Client: The target is a bacterial cyclophilin TM1367-like domain-containing protein: MRLIMSVDGVDTCTIQVFEDKVPGIAKALREQLPQRSILQHGKIIGEMVFWTMPIVAPWENVMRTEEVGALRRKELGHARGSVCWYNPRQQFCVVYGDDLADEPLRISYIGEVIEGELELALAGHRNWLQQGQVVALRVEDAA

The starting minibinder is: MSKEEELKKLKEEKKKKDEEDMKQSIEFFNSLEKKAKHMDESLVEAAAKKIKKKFPGFKLDEEVLSEVLLDIKKRAKRQ

Predicted complex (target, then binder):
Amino acid sequence: MRLIMSVDGVDTCTIQVFEDKVPGIAKALREQLPQRSILQHGKIIGEMVFWTMPIVAPWENVMRTEEVGALRRKELGHARGSVCWYNPRQQFCVVYGDDLADEPLRISYIGEVIEGELELALAGHRNWLQQGQVVALRVEDAA
Amino acid sequence: MSKEEELKKLKEEKKKKDEEDMKQSIEFFNSLEKKAKHMDESLVEAAAKKIKKKFPGFKLDEEVLSEVLLDIKKRAKRQ
């Protein structure tokens, strides 16, 4: 399952969901998307943006956020493009750059950015400088 | 300007504003959570206007902000 993230009506990146590792979250997204929200910045975390969506989903593929970063650095040489779901605040989280703090917060590691890394980085740095853009998320149509 | 050149410019501008932007980001997050928790649902539009006025440097659509406040409140009521 692939998702399209858009910012202020412009498609920004494509996200691959790890359906084999997060089948319940994937089902929840398929049933409850599309959604729109206010794009927020996780400046304390680093180069990460997030938004709240009223999506009820299980915990799956749970690890600490620092472990997600470490895993990606080991496998890819960088932490960029991780996608996570934080159930307690219903937050969809996307890492757009390499400047990240190590954090012990438990989160579901649900996917990764597969297209539009440069466009996502532009959106992330713009959001750092001025927050509040309209973010939307939808399932990519197969047709 | 190429996308790569724009990105470099944004990164440079980010460093110049980091301390103030950090404080505003924390205050914005806390204002959303606090307002959603305490507001009456019938007054969400007024709450969204107050938040927008408190953060004039942010690009905030009042209708979408109202939706987010209601979503946060619904989460709080669920647990």

Consultant: All structures and binding changes here come from computation, not measurement.

Client: The first step is binder Glu6 to Gln and Asp18 to Val. Glu6 touches target Leu122 and salt-bridges Arg126; Asp18 has no steady contact. How does recognition change?

Consultant: Predicted recognition worsens greatly. Gln6 keeps only a hydrogen bond to Arg126, and Val18 grazes target Trp128. Losing the charge pair may contribute.

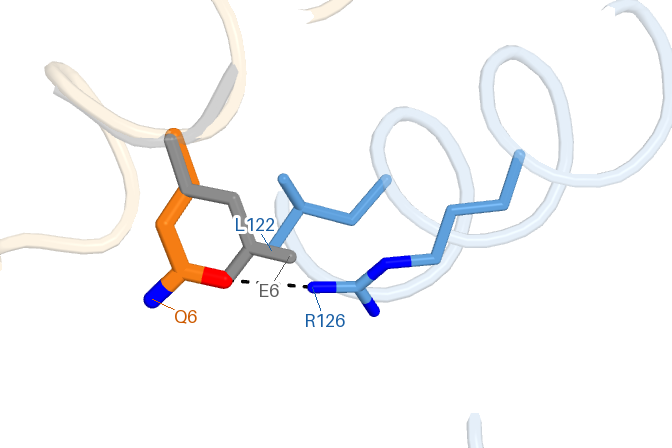
Glu6 to Gln beside target Leu122 and Arg126, with the old side chain gray, the new orange and target residues blue. Here and below, any dashes link polar atoms that lie close in one sampled model; only those that persist from model to model count as bonds in the text.

Client: Should I expect a boost from Leu7 to Gln, Leu65 to Met and Val68 to Ala? Leu7 rests on target Ala121, Leu122 and His125, Leu65 grazes Ile38, and Val68 meets Ser37 and Ile38.

Consultant: No, expect a steep decline. No reliable pose emerges, perhaps because polar Gln and small Ala weaken separate hydrophobic patches.

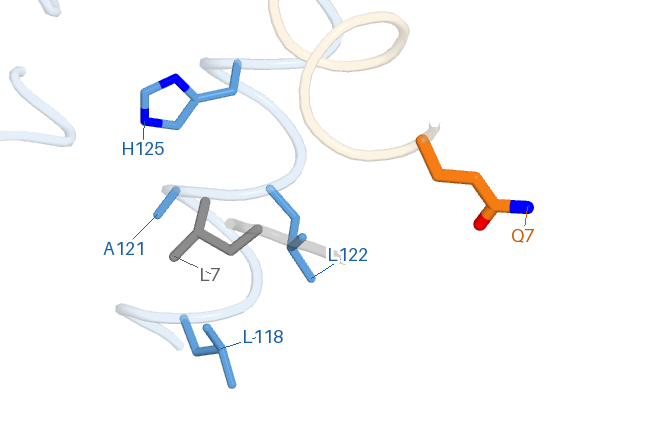
Leu7 to Gln, overlaid on the earlier pose, near target Ala121, Leu122 and His125.

Client: I'm worried Lys17 to Glu, Phe29 to Met and Leu65 to Gln might wreck binding. Should I be? Lys17 grazes target Leu129, Phe29 contacts Phe50 and Arg89, and Leu65 brushes Ile38.

Consultant: Yes, binding is predicted to worsen sharply. The binder's placement becomes uncertain, leaving no contacts to explain why.

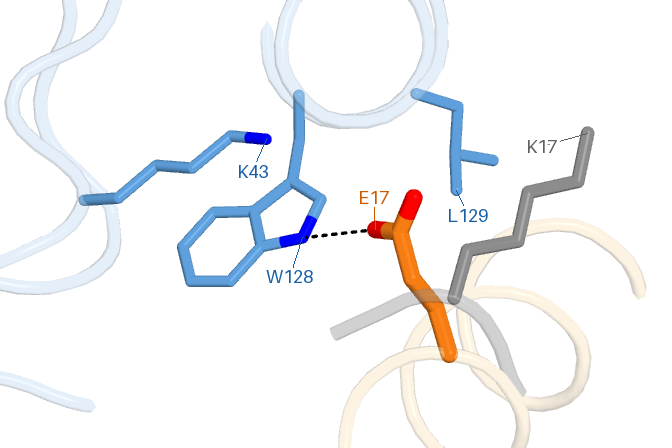
Lys17 to Glu near target Lys43, Trp128 and Leu129.

Client: Leu10 lies against target His125, Arg126 and Leu129, Val68 against Ser37 and Ile38, and Arg78 skims Gln90. Leu10 to Val, Val68 to Pro and Arg78 to Pro: keep or toss?

Consultant: Toss; modelled binding is far worse, with no dependable pose. The prolines probably disrupt the binder's last helix.

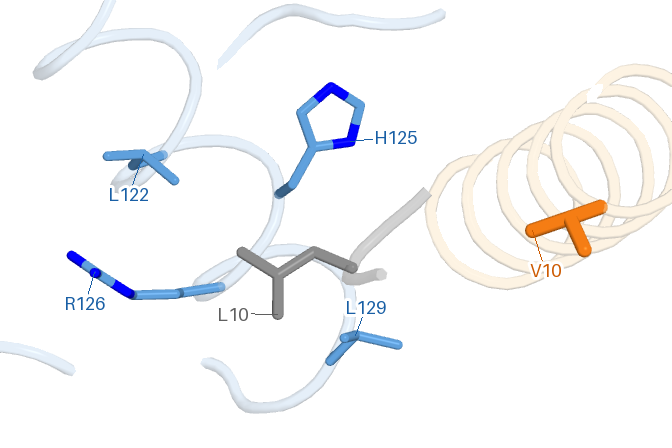
Leu10 to Val, overlaid on the earlier pose, near target His125, Arg126 and Leu129.

Client: Would Gln24 to Leu, Phe29 to Glu and Asp71 to Asn leave binding intact or change it? Gln24 has no steady partner, Phe29 meets target Phe50 and Arg89, and Asp71 touches Pro54.

Consultant: Change it for the better, by prediction, so all three enter the baseline. Glu29 still touches Phe50, takes over binder Glu33's salt bridge with target Arg89, and hydrogen-bonds to Gln91. Leu24 and Asn71 add no contacts. An acid plausibly suits this partly polar site, though no edit is isolated.

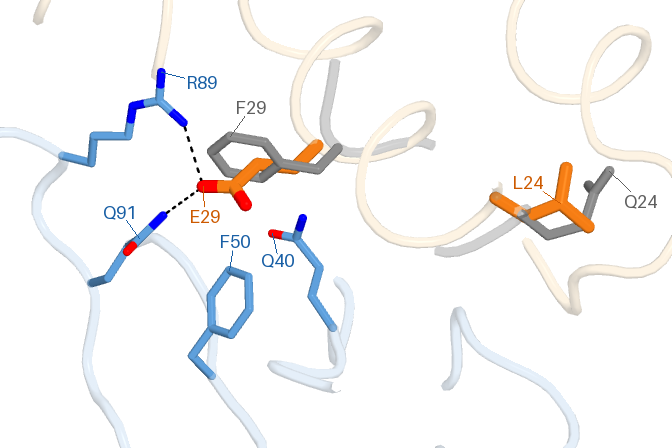
Phe29 to Glu and Gln24 to Leu, with target Phe50, Arg89 and Gln91.

Client: Is it true that Lys14 to Asp and Met22 to Leu would leave binding unaffected? Lys14 salt-bridges target Glu47 and touches Trp128; Met22 touches Ile44.

Consultant: No, predicted binding drops steeply. Asp14 trades the bridge for a hydrogen bond to target His125 and contact with Leu129, keeping Trp128. Leu22 retains Ile44. These contacts don't explain the drop.

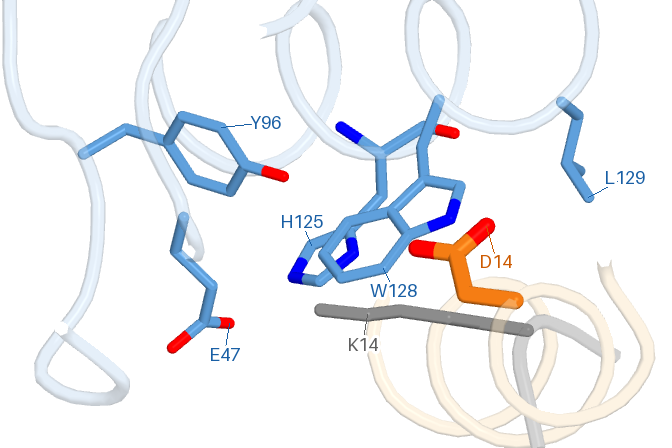
Lys14 to Asp near target Glu47, His125, Trp128 and Leu129.

Client: How do Phe58 to Met and Arg75 to Met alter recognition? Phe58 leans on target Gln131, Arg75 on Arg89 and Gln90.

Consultant: Computed recognition is much worse. Met58 keeps Gln131, while Met75 swaps Arg89 for Pro54. Salt bridges to target Lys43 and Asp8 vanish elsewhere, suggesting a wider disturbance.

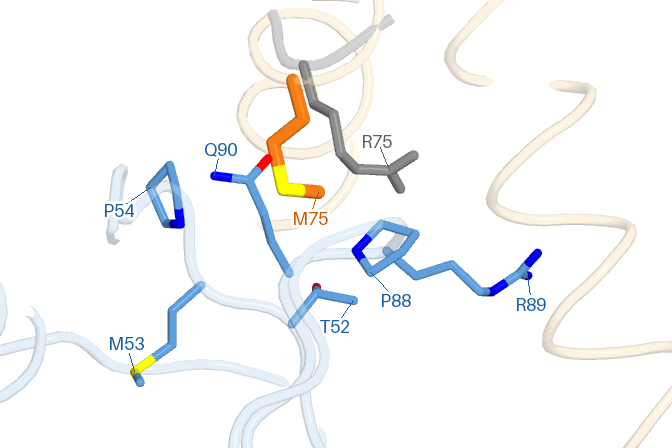
Arg75 to Met near target Pro54, Arg89 and Gln90.

Client: Should Glu13 to Leu and Asp21 to Asn boost binding? Glu13 touches target Leu129, and Asp21 salt-bridges Lys43.

Consultant: No, expect little change; the baseline stands. Leu13 keeps Leu129, and Asn21 turns to target Trp128's backbone. Binder Glu29 picks up target Lys43, possibly compensating.

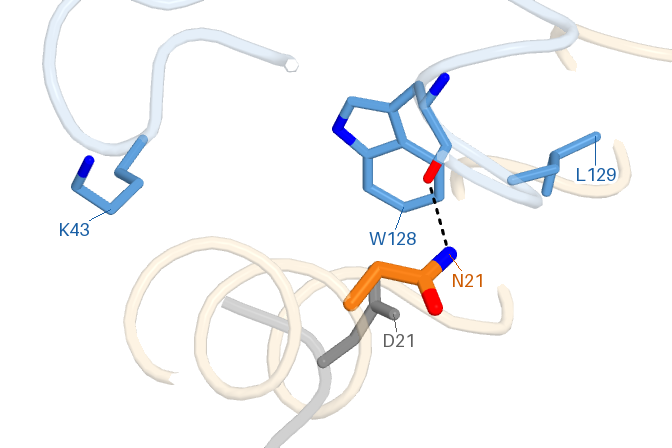
Asp21 to Asn near target Lys43, Trp128 and Leu129.

Client: Should I worry about Lys14 to Glu and Lys17 to Tyr? Lys14 pairs with target Glu47 and touches Trp128; Lys17 contacts Leu129.

Consultant: No, they should enhance predicted binding, and both join the baseline. Glu14 hydrogen-bonds to target His125 and lies against Trp128 and Leu129. Tyr17 covers those last two as well, its ring likely suiting their hydrophobic surface.

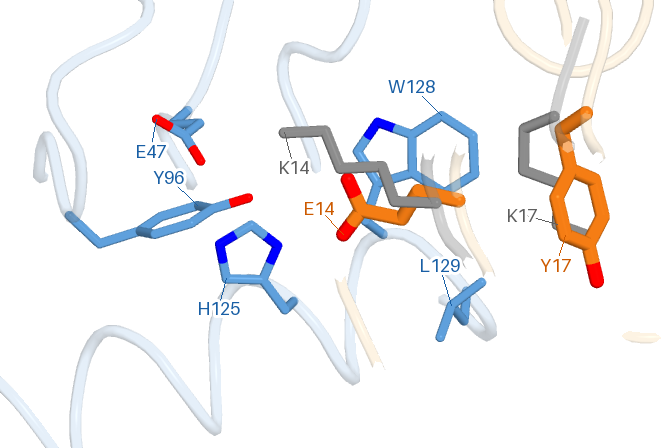
Lys14 to Glu and Lys17 to Tyr near target His125, Trp128 and Leu129.

Client: Glu14 to Lys, Glu29 to Phe and Asn71 to Asp: keep or toss? Glu14 currently engages target His125, Trp128 and Leu129; Glu29 engages Phe50, Arg89 and Gln91; Asn71 touches Pro54.

Consultant: Toss; predicted binding worsens. Lys14 regains target Glu47 but loses His125, Phe29 only makes packing contacts, and Asp71 keeps Pro54. Binder Tyr17 and Leu24 remain, so they evidently don't supply the whole earlier gain.

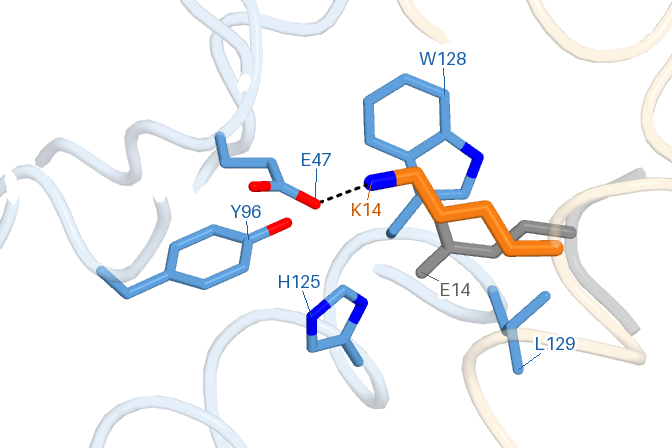
Glu14 to Lys near target Glu47, His125 and Trp128.

Client: Would Glu6 to Tyr and Glu14 to Tyr leave binding intact? Glu6 salt-bridges target Arg126, and Glu14 hydrogen-bonds to His125.

Consultant: They change it for the worse, in the prediction. Tyr6 has no steady contact, and Tyr14 reaches target Asp99 instead. The first helix seems to lose some grip on the target helix.

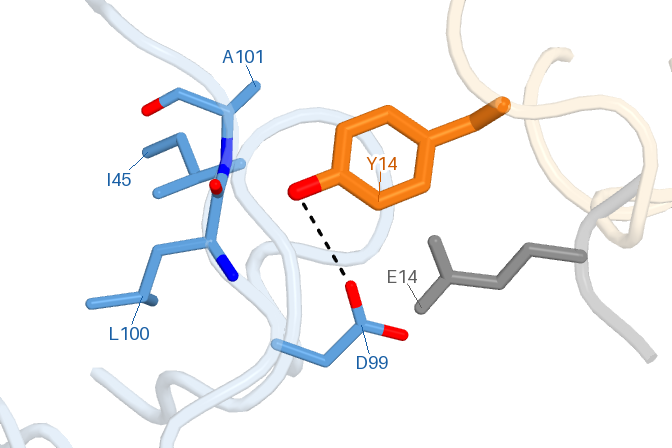
Glu14 to Tyr, with the old binder overlaid on the new pose, near target Ile45 and Asp99.

Client: Is binding unaffected by Glu29 to Trp and Val64 to Met? Glu29 meets target Phe50, Arg89 and Gln91; Val64 sits on Arg36, Ser37, Ile38 and Val134.

Consultant: No, modelled binding falls sharply. Trp29 keeps Phe50 and reaches target His41 and Gly42, while Met64 retains Val64's partners. Giving up Arg89 and Gln91 is a plausible cost.

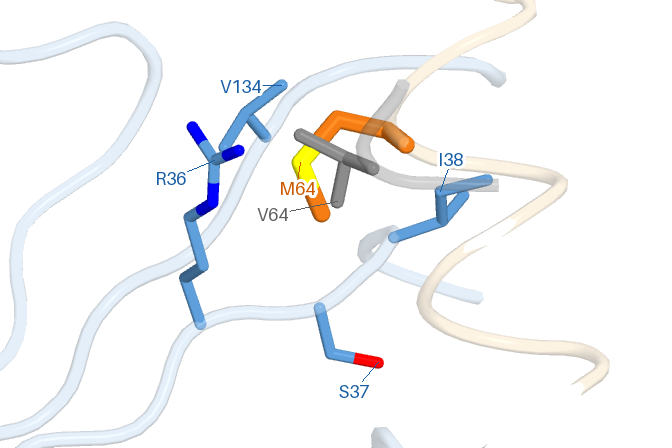
Val64 to Met against target Arg36, Ser37, Ile38 and Val134.

Client: How do Asp21 to His, Ser25 to Asn and Val64 to Leu alter recognition? Asp21 hydrogen-bonds to target Lys43, Ser25 to His41 and Gln131, and Val64 covers the Ile38 patch.

Consultant: Predicted recognition worsens. Leu64 keeps its patch, but Asn25 holds only Gln131. His21 moves onto target Trp128 and Leu129, apparently displacing binder Tyr17.

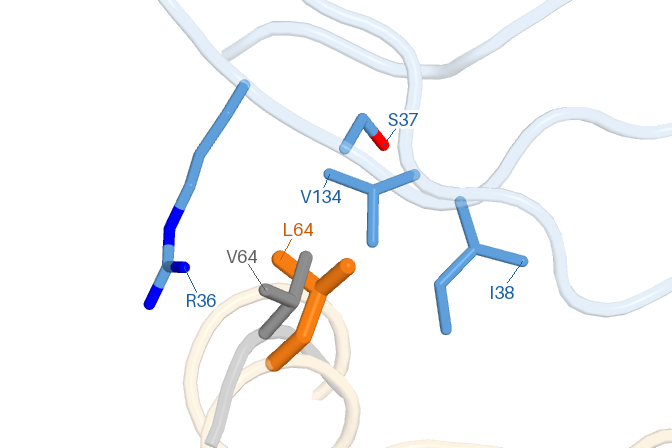
Val64 to Leu against target Arg36, Ser37, Ile38 and Val134.

Client: Should I expect Glu33 to Tyr and Phe58 to Ser to boost binding? Glu33 touches target Arg89, and Phe58 touches Gln131.

Consultant: No, expect a large decline. Tyr33 keeps Arg89, but Ser58 only brushes Gln130 and Gln131. Binder Leu60 loses its backbone bond to target Gly132, so Phe58's ring may steady that binder loop.

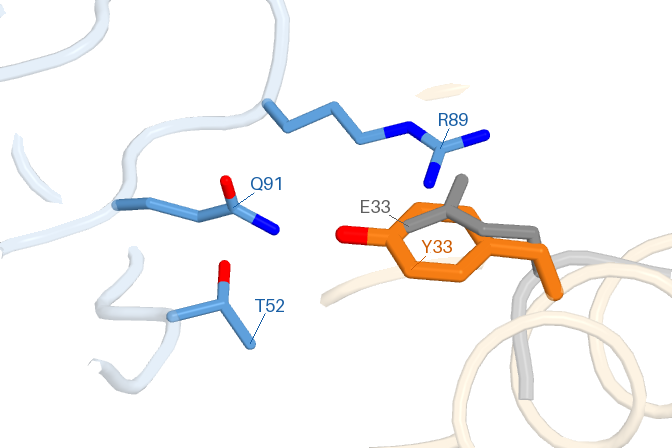
Glu33 to Tyr near target Thr52, Arg89 and Gln91.

Client: Might Leu32 to Phe and Lys59 to Gln wreck binding? Leu32 grazes target Gln40. Lys59 salt-bridges Asp8, touches Gln130 and Gln133, and pairs backbones with Gln131.

Consultant: Binding is predicted to worsen. Phe32 settles on target Ile38 and Gln40, but Gln59 merely skims Gln130. The lost loop anchoring probably outweighs the added packing.

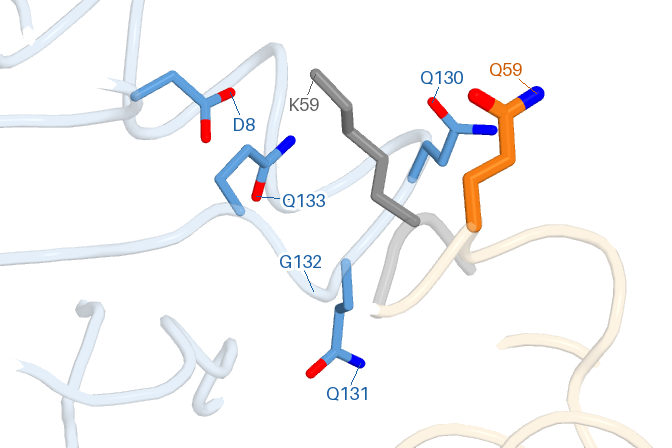
Lys59 to Gln near target Asp8, Gln130 and Gln131.

Client: Ser25 to Ala, Phe58 to Met and Arg75 to Met: keep or toss? Ser25 hydrogen-bonds to target His41 and Gln131, Phe58 touches Gln131, and Arg75 meets Arg89 and Gln90.

Consultant: Toss; computed binding worsens. Ala25 shifts to target Gln40 and Phe50, Met58 adds Gly132, and Met75 spreads over Pro54, Ile55 and Val56. This packing apparently cannot replace the lost polar bonds of binder Ser25 and Lys59.

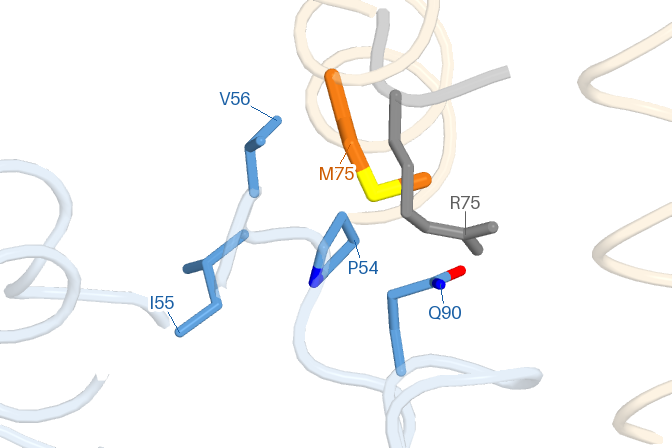
Arg75 to Met, with the old binder overlaid on the new pose, near target Pro54, Ile55 and Val56.

Client: Would Glu6 to Trp and Phe28 to Tyr leave binding intact? Glu6 meets target Leu122 and Arg126; Phe28 rests on Ile38 and Gln40.

Consultant: Expect a change, much for the worse, with no trustworthy pose. Trp cannot salt-bridge Arg126, and Tyr's hydroxyl may fit poorly beside Ile38.

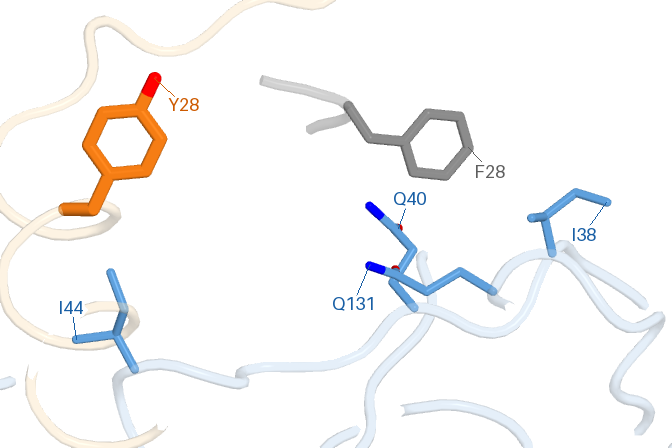
Phe28 to Tyr, overlaid on the earlier pose, near target Ile38 and Gln40.

Client: Is it true that Glu14 to Asp, Gly57 to Ser and Arg75 to Met leave binding unaffected? Glu14 hydrogen-bonds to target His125 and Gly57's backbone to Gln130; Arg75 touches Arg89 and Gln90.

Consultant: No, predicted binding drops heavily. Asp14 and Ser57 keep their contacts, and Met75 trades Arg89 for Pro54. Binder Leu10 loses target Leu129 and binder Tyr17 loses target Trp128, perhaps because shorter Asp seats the helix differently.

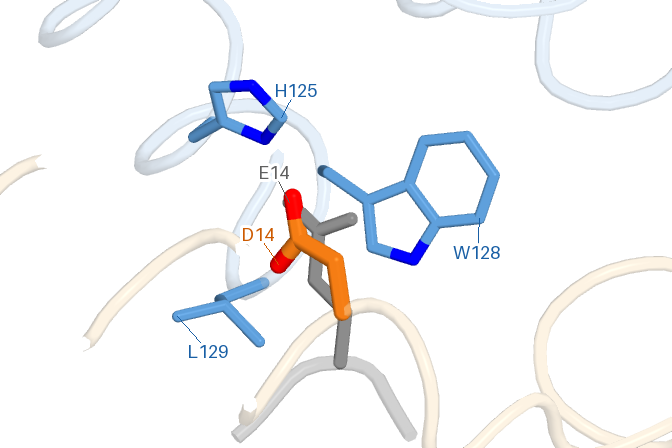
Glu14 to Asp near target His125, Trp128 and Leu129.

Client: How do Glu13 to Arg, Glu29 to Lys and Val64 to Asp alter recognition? Glu13 touches target Leu129, Glu29 salt-bridges Arg89, and Val64 covers Ile38 and Val134.

Consultant: Modelled recognition worsens drastically, and no pose is credible. Lys29 would likely repel Arg89, while Asp64 puts charge on a hydrophobic patch.

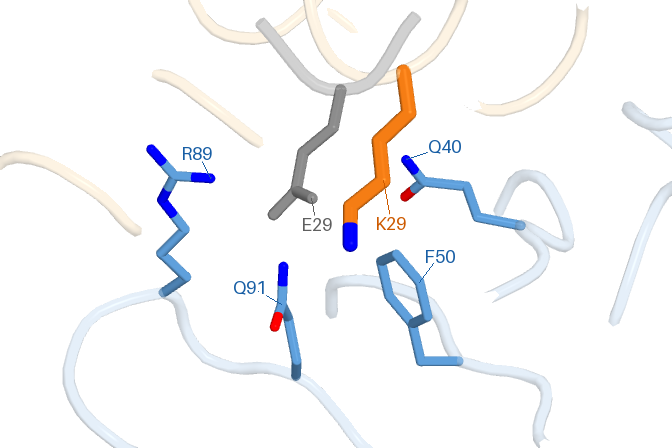
Glu29 to Lys, overlaid on the earlier pose, near target Phe50, Arg89 and Gln91.

Client: Which design comes out best?

Consultant: The baseline carrying Glu14, Tyr17, Leu24, Glu29 and Asn71, confidently modelled and predicted to bind far better than the start: MSKEEELKKLKEEEKKYDEEDMKLSIEFENSLEKKAKHMDESLVEAAAKKIKKKFPGFKLDEEVLSEVLLNIKKRAKRQ

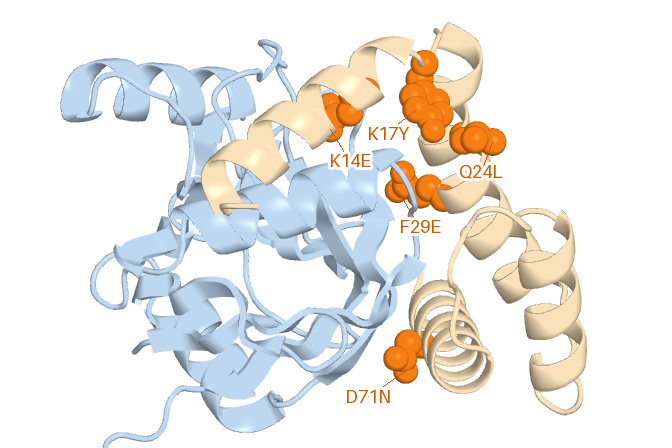
The final complex, target pale blue and binder pale orange, with changed side chains as orange spheres.

Client: What does this target want from a binder?

Consultant: Edits came in groups, so individual preferences are inferred. Along the target's helix, the predictions favor binder Leu7 and Leu10 for packing, Glu6 facing target Arg126, Glu14 at His125, and aromatic Tyr17 over Trp128 and Leu129. Centrally, they favor small, polar Ser25, and acidic Glu29 beside target Arg89 and Gln91.

Target Ile38 suits hydrophobic binder Phe28, Val64 and Val68. The binder loop does best with bulky Phe58 and with Lys59 facing target Asp8, and the last helix with Arg75. The predictions argue against helix prolines, Asp at binder position 14, positive charge at 29, charge or extra bulk at 64, and trading polar anchors for packing alone.